The target is a DUF4189 domain-containing protein from Lysobacter enzymogenes, possibly just one domain of it: MQRGNGWQGCAERPEAATVYYDRWGAIATDESNGAFGAAEWFARKDNAERKALKECRKNRGIDCAIKFTYTNECVSVITGARMNYFQSSVSDQAAISHGLRRCQEDDSDCKVFYVGCSLPRKGI

The starting design is a 91-residue minibinder: NDSPENQALIRESEAAIARFRASKATVAAMSTEEKLAMIEKLHKDIEKQAALLKEASFTASPEQKSAMYELLFQLGDVYSEYSDEYQRLKQ

Predicted starting complex, target first:
């Protein structure tokens, strides 16, 4: 009943909707040569993906593809001796620490390769 | 920590965002080819500013980190607005 009601005042947005402003990030890679591109803080998914692909190509990627698209979170990429570890979390520090822990439990030579955030507000 | 260096970066970034937004009028007066080239330059400059904020944010105090994230949010908006214009012009 309240939503879509025409009784909302003209001066304010309907239902006083506090819209969570989604923020998108994306990671693109060329697996054949290791090229990497990323985008963060984009209002729209399509722009984030386009930016990540553009960066991957600028970094000498030939066959770039979207590896991972994320929203409203932080993501780390940890490289180990055997594989890469992707970890999401509510903060950059948590994404790093959780990703490193996963790597250290099952792998060696763990290093932070990437961390990025695309949070819906001022990084609550 | 509320470092003076981080505060200077925050003020620099606020000024840069204002200039990026003001550039819309300059871009609007250009030919299509000039618009595309200028947007590419603006994207590069926005990317540079965002990279500085991101790097500083890892060690910033909670208050300065929050301010930096707000600026990164705004840089993302401006970047996207120029991307929309770029795509429109390429059609």
């Amino acid at each position: 009943m309240q939503r879509g009601n025409g009784w909302q005042g003209c001066a304010e947005r309907p239902e006083a909707a506090t819209v969570y402003y989604d923020r998108w990030g994306a990671i693109a890679t060329d697996e054949s040569n290791g090229a990497f591109g990323a985008a963060e803080w984009f209002a729209r998914k399509d722009n984030a993906e386009r930016k990540a692909l553009k960066e991957c190509r600028k970094n000498r990627g030939i066959d770039c593809a979207i590896k991972f698209t994320y929203t409203n979170e932080c993501v780390s990429v940890i490289t180990g001796a055997r594989m890469n570890y992707f970890q999401s979390s509510v903060s950059d520090q948590a994404a790093i620490s959780h990703g490193l822990r996963r790597c250290q439990e099952d792998d060696s030579d763990c290093k932070v390769f990437y961390v990025g955030c695309s949070l819906p507000r001022k990084g609550i | 920590n509320d470092s003076p260096e981080n505060q200077a970066l925050i003020r620099e970034s606020e000024a840069a965002i204002a200039r990026f937004r003001a550039s819309k009028a300059t871009v609007a007066a250009m030919s299509t080819e000039e618009k595309l080239a200028m947007i590419e330059k603006l994207h590069k400059d926005i990317e540079k500013q965002a990279a500085l904020l991101k790097e500083a944010s890892f060690t910033a105090s909670p208050e300065q980190k929050s301010a930096m994230y707000e600026l990164l949010f705004q840089l993302g908006d401006v970047y996207s607005e120029y991307s929309d214009e770029y795509q429109r012009l390429k059609q």

The site spans target strands bearing Arg23, Glu40, Trp41, Phe42 and Val115, helices bearing Arg50, Lys51 and Asp92, and loops bearing Arg44 and Leu119. The binder meets it with its second and third helices. All structures and outcomes here are computed, not measured. Each step mutates the working design, the best so far, and is compared with it.

What happens on changing glutamate 70 to tyrosine? This third-helix residue has no steady target contact. Predicted binding is much weaker, and the variant has no reliable pose. Lost contacts cannot explain this, though an acid may suit the largely basic site better than a bulky ring.

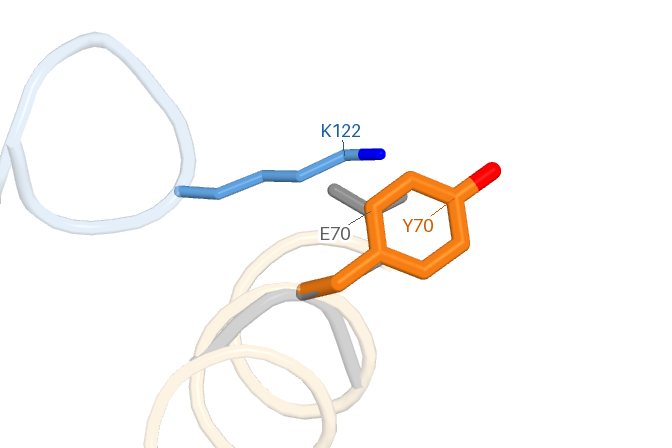
Glutamate 70 to tyrosine, overlaid on the earlier pose near target Lys122, with the old side chain gray, the new one orange and the target blue. In every panel, a dashed line is a polar contact in that particular model; the text counts only contacts that most of the models share.

How about aspartate 77 to glutamate? Asp77, on the third helix, forms a salt bridge with target Arg23. The mutation is expected to hurt badly. Glu77 keeps the charge but finds no lasting partner, so the bridge probably depends on the shorter side chain.

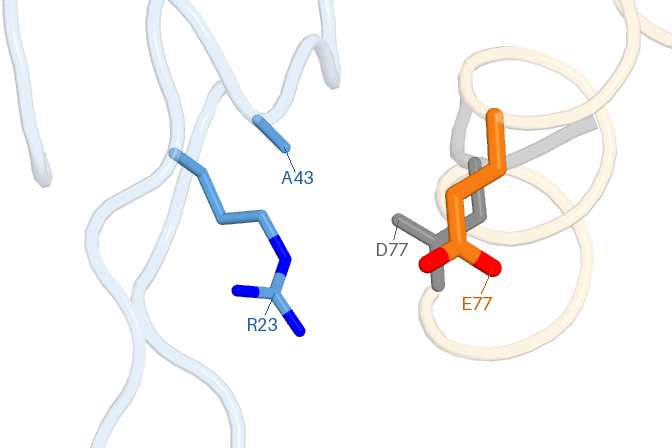
Aspartate 77 to glutamate, with target Arg23 and Ala43.

What does glutamate 47 to arginine do? On the second helix, Glu47 rests against target Lys51, close to the like-charged Glu55. The variant is far inferior by the score, with no dependable pose. Repulsion from the target's nearby lysines may outweigh any attraction to Glu55.

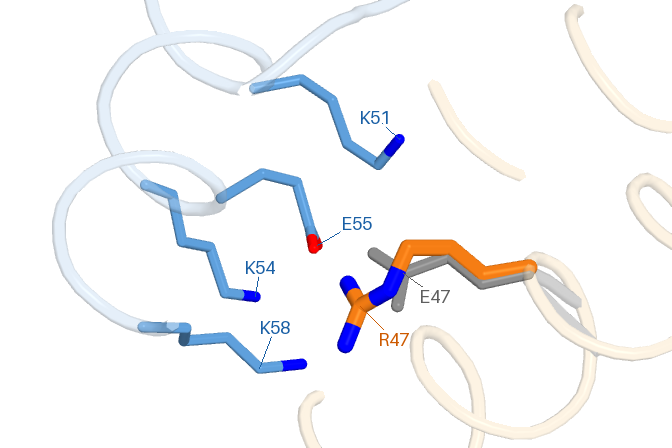
Glutamate 47 to arginine, overlaid on the earlier pose beside target Lys51, Lys54, Glu55 and Lys58.

And leucine 72 to isoleucine? Leu72, on the third helix, lies against target Trp41. Predicted binding becomes much weaker. Ile72 still meets Trp41, but binder Tyr69 loses target Leu119. Branching next to the backbone may disturb the helix's fit.

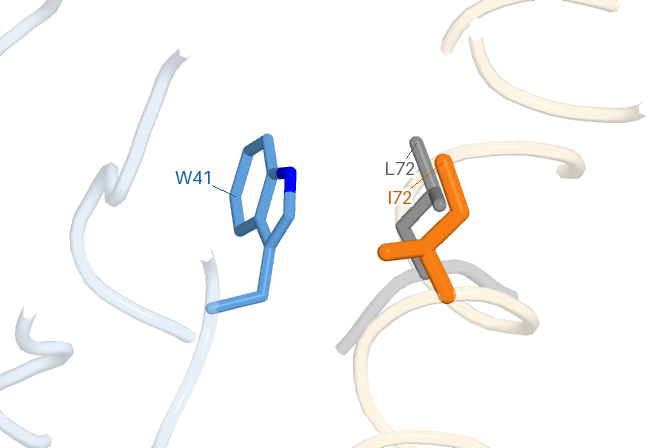
Leucine 72 to isoleucine, with target Trp41.

What comes of lysine 54 to glutamate? The binder's Lys54, on the second helix, leans on target Glu40, forms a salt bridge with it and hydrogen-bonds to the backbone of Val115. The swap is expected to hurt greatly, and no convincing pose emerges. Glutamate would face another acid and could not donate that hydrogen bond.

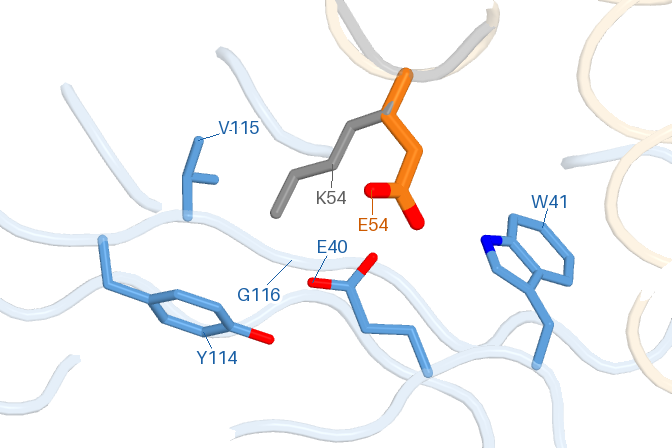
Lysine 54 to glutamate, overlaid on the earlier pose near target Glu40, Trp41 and Val115.

How does leucine 72 to valine fare? This shortens the side chain touching target Trp41. By the score it is far inferior, and its pose is uncertain. Valine branches early, as isoleucine does, and may also reach the ring poorly.

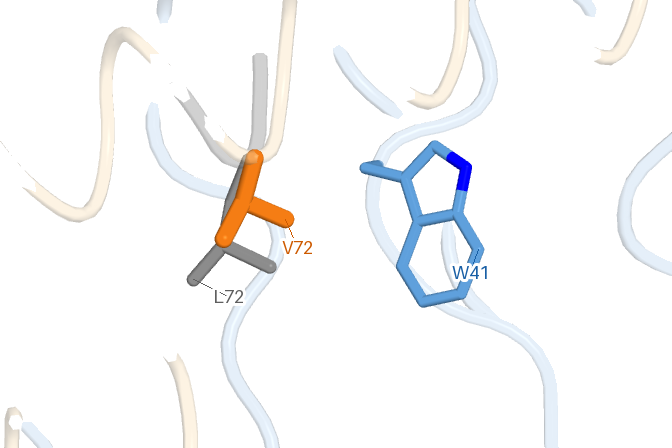
Leucine 72 to valine, with target Trp41.

What about lysine 65 to tryptophan? Lys65, early in the third helix, makes a salt bridge with target Asp92. Predicted binding is far weaker, with no trustworthy pose. A large neutral ring cannot supply that bridge, a likely cause.

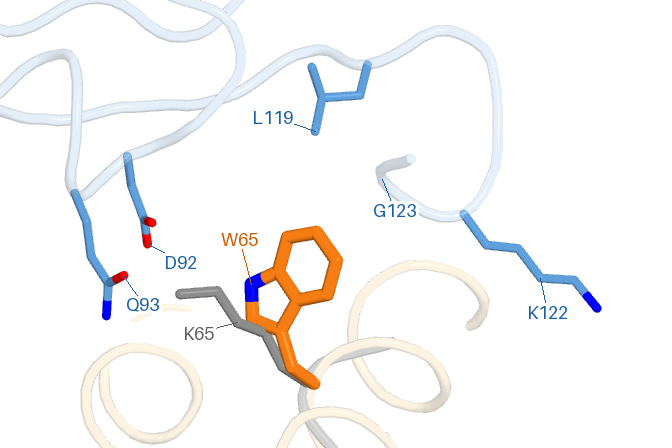
Lysine 65 to tryptophan, overlaid on the earlier pose near target Asp92, Gln93 and Leu119.

Does glutamine 87 to asparagine matter? Gln87, late in the third helix, sits against target Arg50. Predicted binding is about the same, so the working design stays. Asn87 only grazes Arg50, while binder Phe73 picks up target Leu119. The original contact may contribute little.

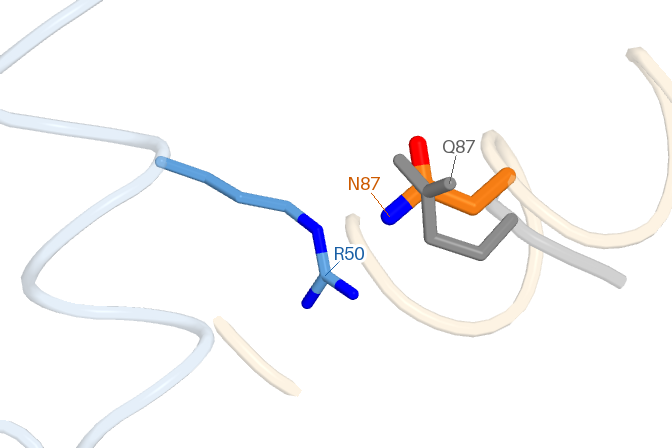
Glutamine 87 to asparagine, with target Arg50.

What follows from leucine 72 to histidine? A polar ring replaces the hydrocarbon beside target Trp41. This is expected to hurt severely, and the binder cannot be placed with confidence. Histidine is probably too rigid or too polar here.

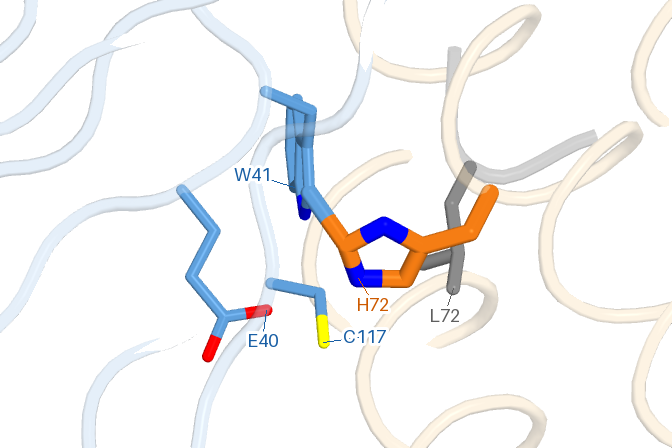
Leucine 72 to histidine, with target Glu40, Trp41 and Cys117.

And leucine 72 to methionine? The side chain facing target Trp41 becomes longer and unbranched. The two designs are roughly level by the score, and leucine stays. Met72 keeps the Trp41 contact, and binder Phe73 gains target Leu119. A flexible, nonpolar chain can apparently fill leucine's space.

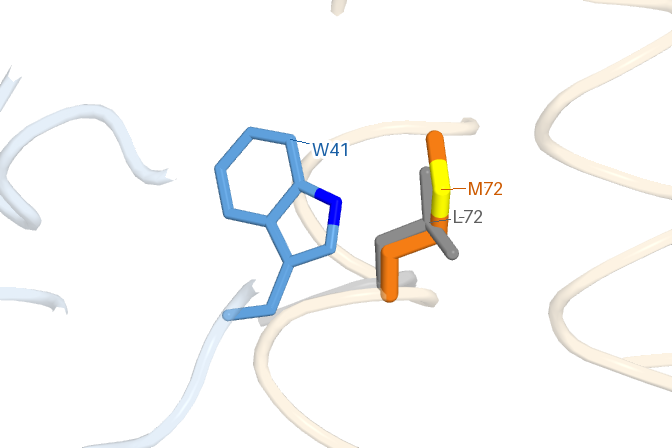
Leucine 72 to methionine, with target Trp41.

What happens with glutamate 47 to aspartate and phenylalanine 73 to histidine together? Glu47 touches target Lys51, while Phe73, on the third helix, nestles against Tyr21, Arg23 and Trp41. Predicted binding is much weaker, and no reliable pose is found. This step cannot separate the effect of the shorter acid from that of the more polar ring.

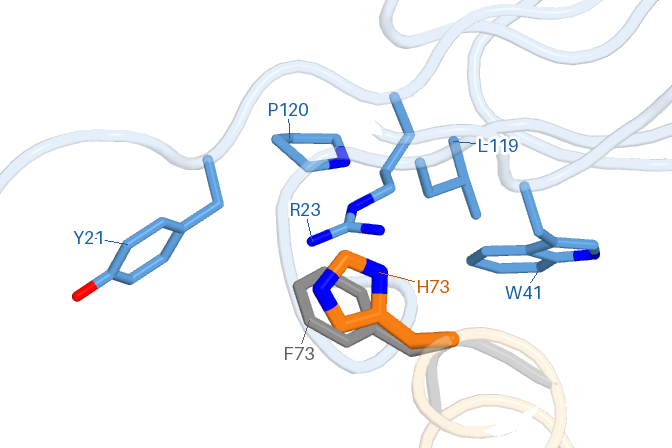
Phenylalanine 73 to histidine, overlaid on the earlier pose near target Tyr21, Arg23 and Trp41.

How about serine 80 to glutamate? Ser80, on the third helix, just brushes target Phe42, Ala43 and Asn47. Predicted binding is stronger, and this becomes the working design. Glu80 settles against those residues and hydrogen-bonds to Asn47 and the backbone of Ala43 and Arg44. Its length probably brings the carboxylate to donors that serine cannot reach.

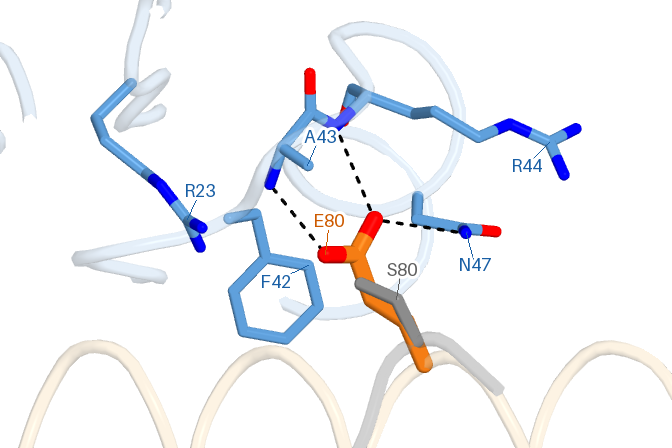
Serine 80 to glutamate, with target Phe42, Ala43, Arg44 and Asn47.

What does leucine 72 to tyrosine bring? The residue against target Trp41 becomes a large aromatic. The result is far inferior by the score. Tyr72 keeps Trp41 and adds a hydrogen bond to target Glu40, but binder Tyr69 loses both Trp41 and Leu119. The new ring seems to displace its neighbor.

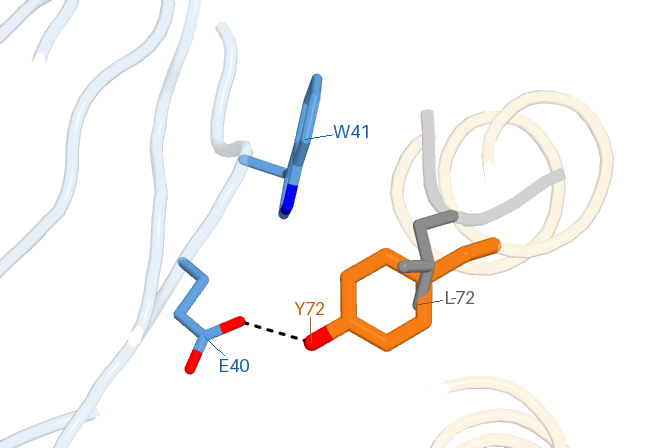
Leucine 72 to tyrosine, with target Glu40 and Trp41.

What about glutamate 80 to isoleucine? Glu80 lies against target Phe42 and hydrogen-bonds to Ala43, Arg44 and Asn47. The mutation is expected to hurt. Ile80 still touches Phe42 and Asn47 but forms none of those bonds, suggesting that filling the space is not enough.

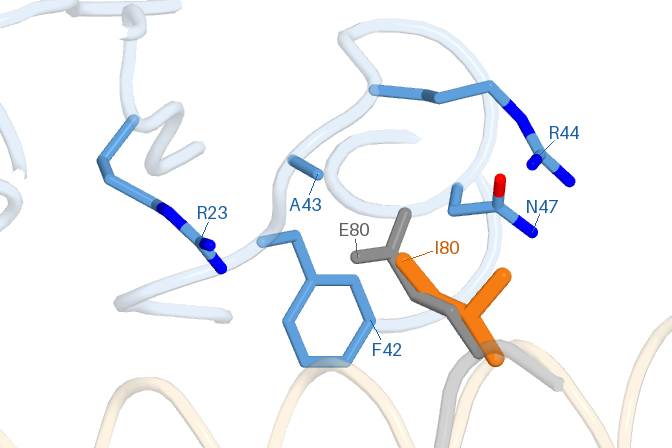
Glutamate 80 to isoleucine, with target Phe42, Ala43, Arg44 and Asn47.

How does tyrosine 69 to lysine turn out? Tyr69, on the third helix, covers target Trp41 and Leu119. Predicted binding is far weaker. Lys69 scarcely reaches either, and binder Glu47 loses a salt bridge it had formed with target Lys51. A thin, charged chain is likely a poor cover for this hydrophobic patch.

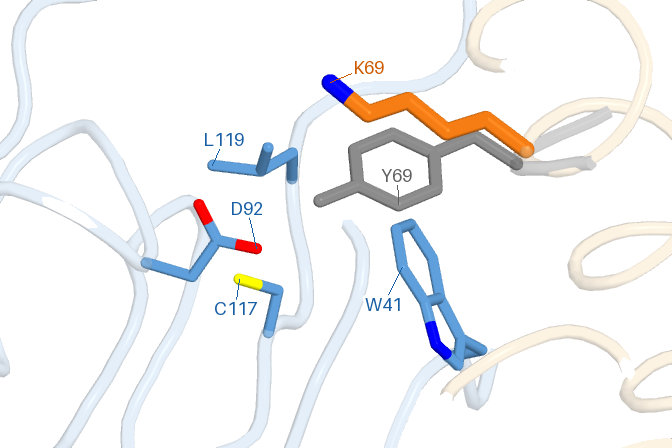
Tyrosine 69 to lysine, with target Trp41 and Leu119.

And glutamate 70 to aspartate? In the current working design, Glu70 has a salt bridge with target Arg121. The variant is superior by the score and is carried forward. Asp70 keeps the bridge, while binder Ser66 gains side-chain and backbone hydrogen bonds to Arg121, and Tyr69 now touches that arginine too. Salt bridges from binder Glu47 to target Lys58 and from binder Asp77 to Arg121 disappear. The shorter acid may hold the arginine where its neighbors can engage it.

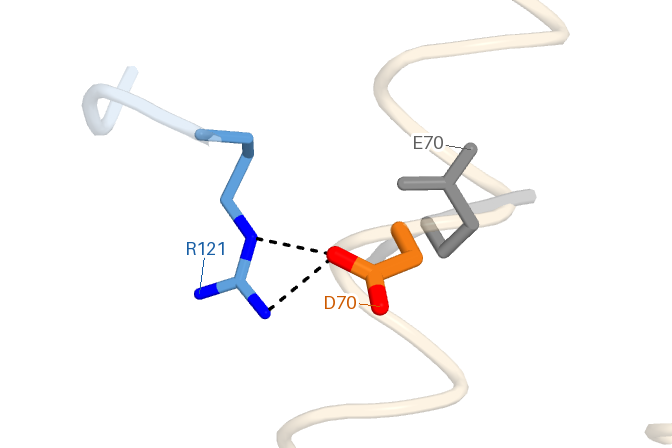
Glutamate 70 to aspartate, with target Arg121.

What comes of pairing phenylalanine 73 to alanine with serine 83 to aspartate? Phe73 now contacts target Tyr21, Arg23, Trp41 and Arg121, while Ser83, further along the third helix, has no steady partner. The pair is expected to help and joins the working design. Ala73 touches only Arg23, hydrogen-bonding to it through the binder's backbone, and Asp83 forms a salt bridge with target Arg50. Binder Glu47 regains target Lys58, while Tyr69 loses Arg121. The new bridge, the extra room or both could be responsible, since neither mutation is tested alone.

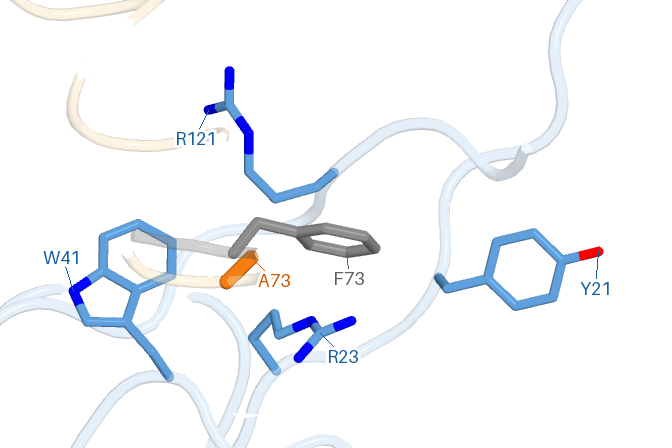
Phenylalanine 73 to alanine, with target Tyr21, Arg23, Trp41 and Arg121.

What does glutamate 47 to aspartate do on its own? Glu47 now rests on target Lys51 and forms salt bridges with it and Lys58. Predicted binding is essentially unchanged, and glutamate stays. Asp47 keeps only the Lys51 bridge and remains near Glu55, so charge may matter more than reach. This casts suspicion on histidine 73 in the earlier pair, though the surrounding design has since changed.

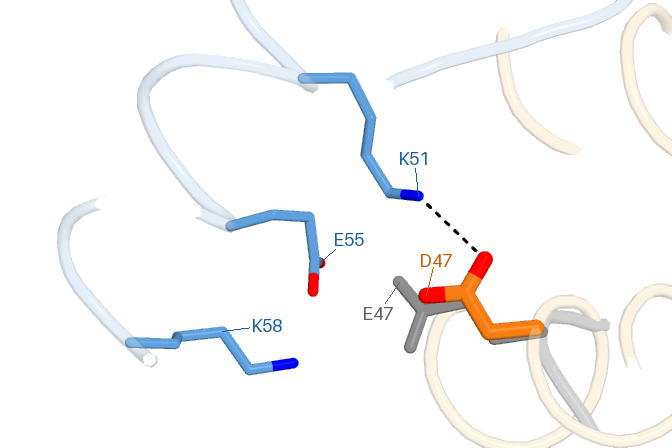
Glutamate 47 to aspartate, with target Lys51, Glu55 and Lys58.

The best design overall carries serine 80 to glutamate, glutamate 70 to aspartate, phenylalanine 73 to alanine and serine 83 to aspartate. Its predicted binding is much stronger than the starting design's, and its interface is modelled with confidence: NDSPENQALIRESEAAIARFRASKATVAAMSTEEKLAMIEKLHKDIEKQAALLKEASFTASPEQKSAMYDLLAQLGDVYEEYDDEYQRLKQ

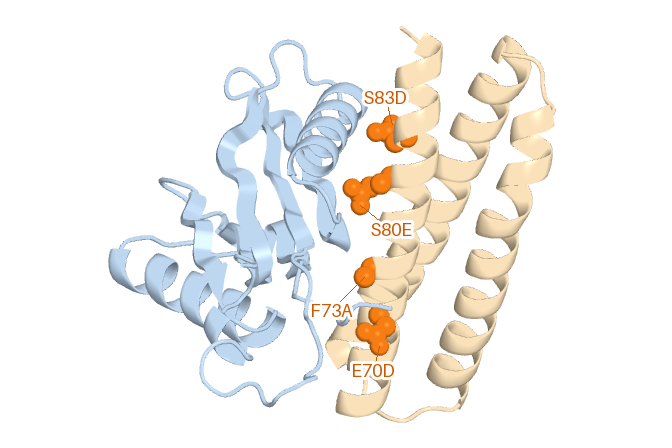
The final complex, with the target pale blue, the binder pale orange and the side chains that differ from the start as orange spheres.

For this target, the predictions favor a snug hydrophobic center surrounded by well-matched charges. Target Trp41 is best served by the binder's Tyr69 and by leucine or methionine at 72, where rings and early-branching side chains fare badly. Binder Phe58 on target Val115 and Tyr79 on Phe42 add packing, though neither is varied. Position 73 can be as small as alanine, at least alongside Asp83.

The binder's lysines at 54 and 65 are worth keeping for target Glu40 and Asp92. Elsewhere the predictions favor acids: either length at 47 for target Lys51, aspartate at 70 for Arg121, aspartate at 77 for Arg23, and glutamate at 80 for Asn47 and the backbone of Ala43 and Arg44. Binder Asp83 and Asp84 also pair with target Arg50 and Arg44, though their separate worth is untested. The things to avoid are reversing the charge at 47 or 54, lengthening Asp77, trading polar partners at 65, 70 or 80 for bulky neutral groups, and anything that pulls Tyr69 off target Trp41 and Leu119.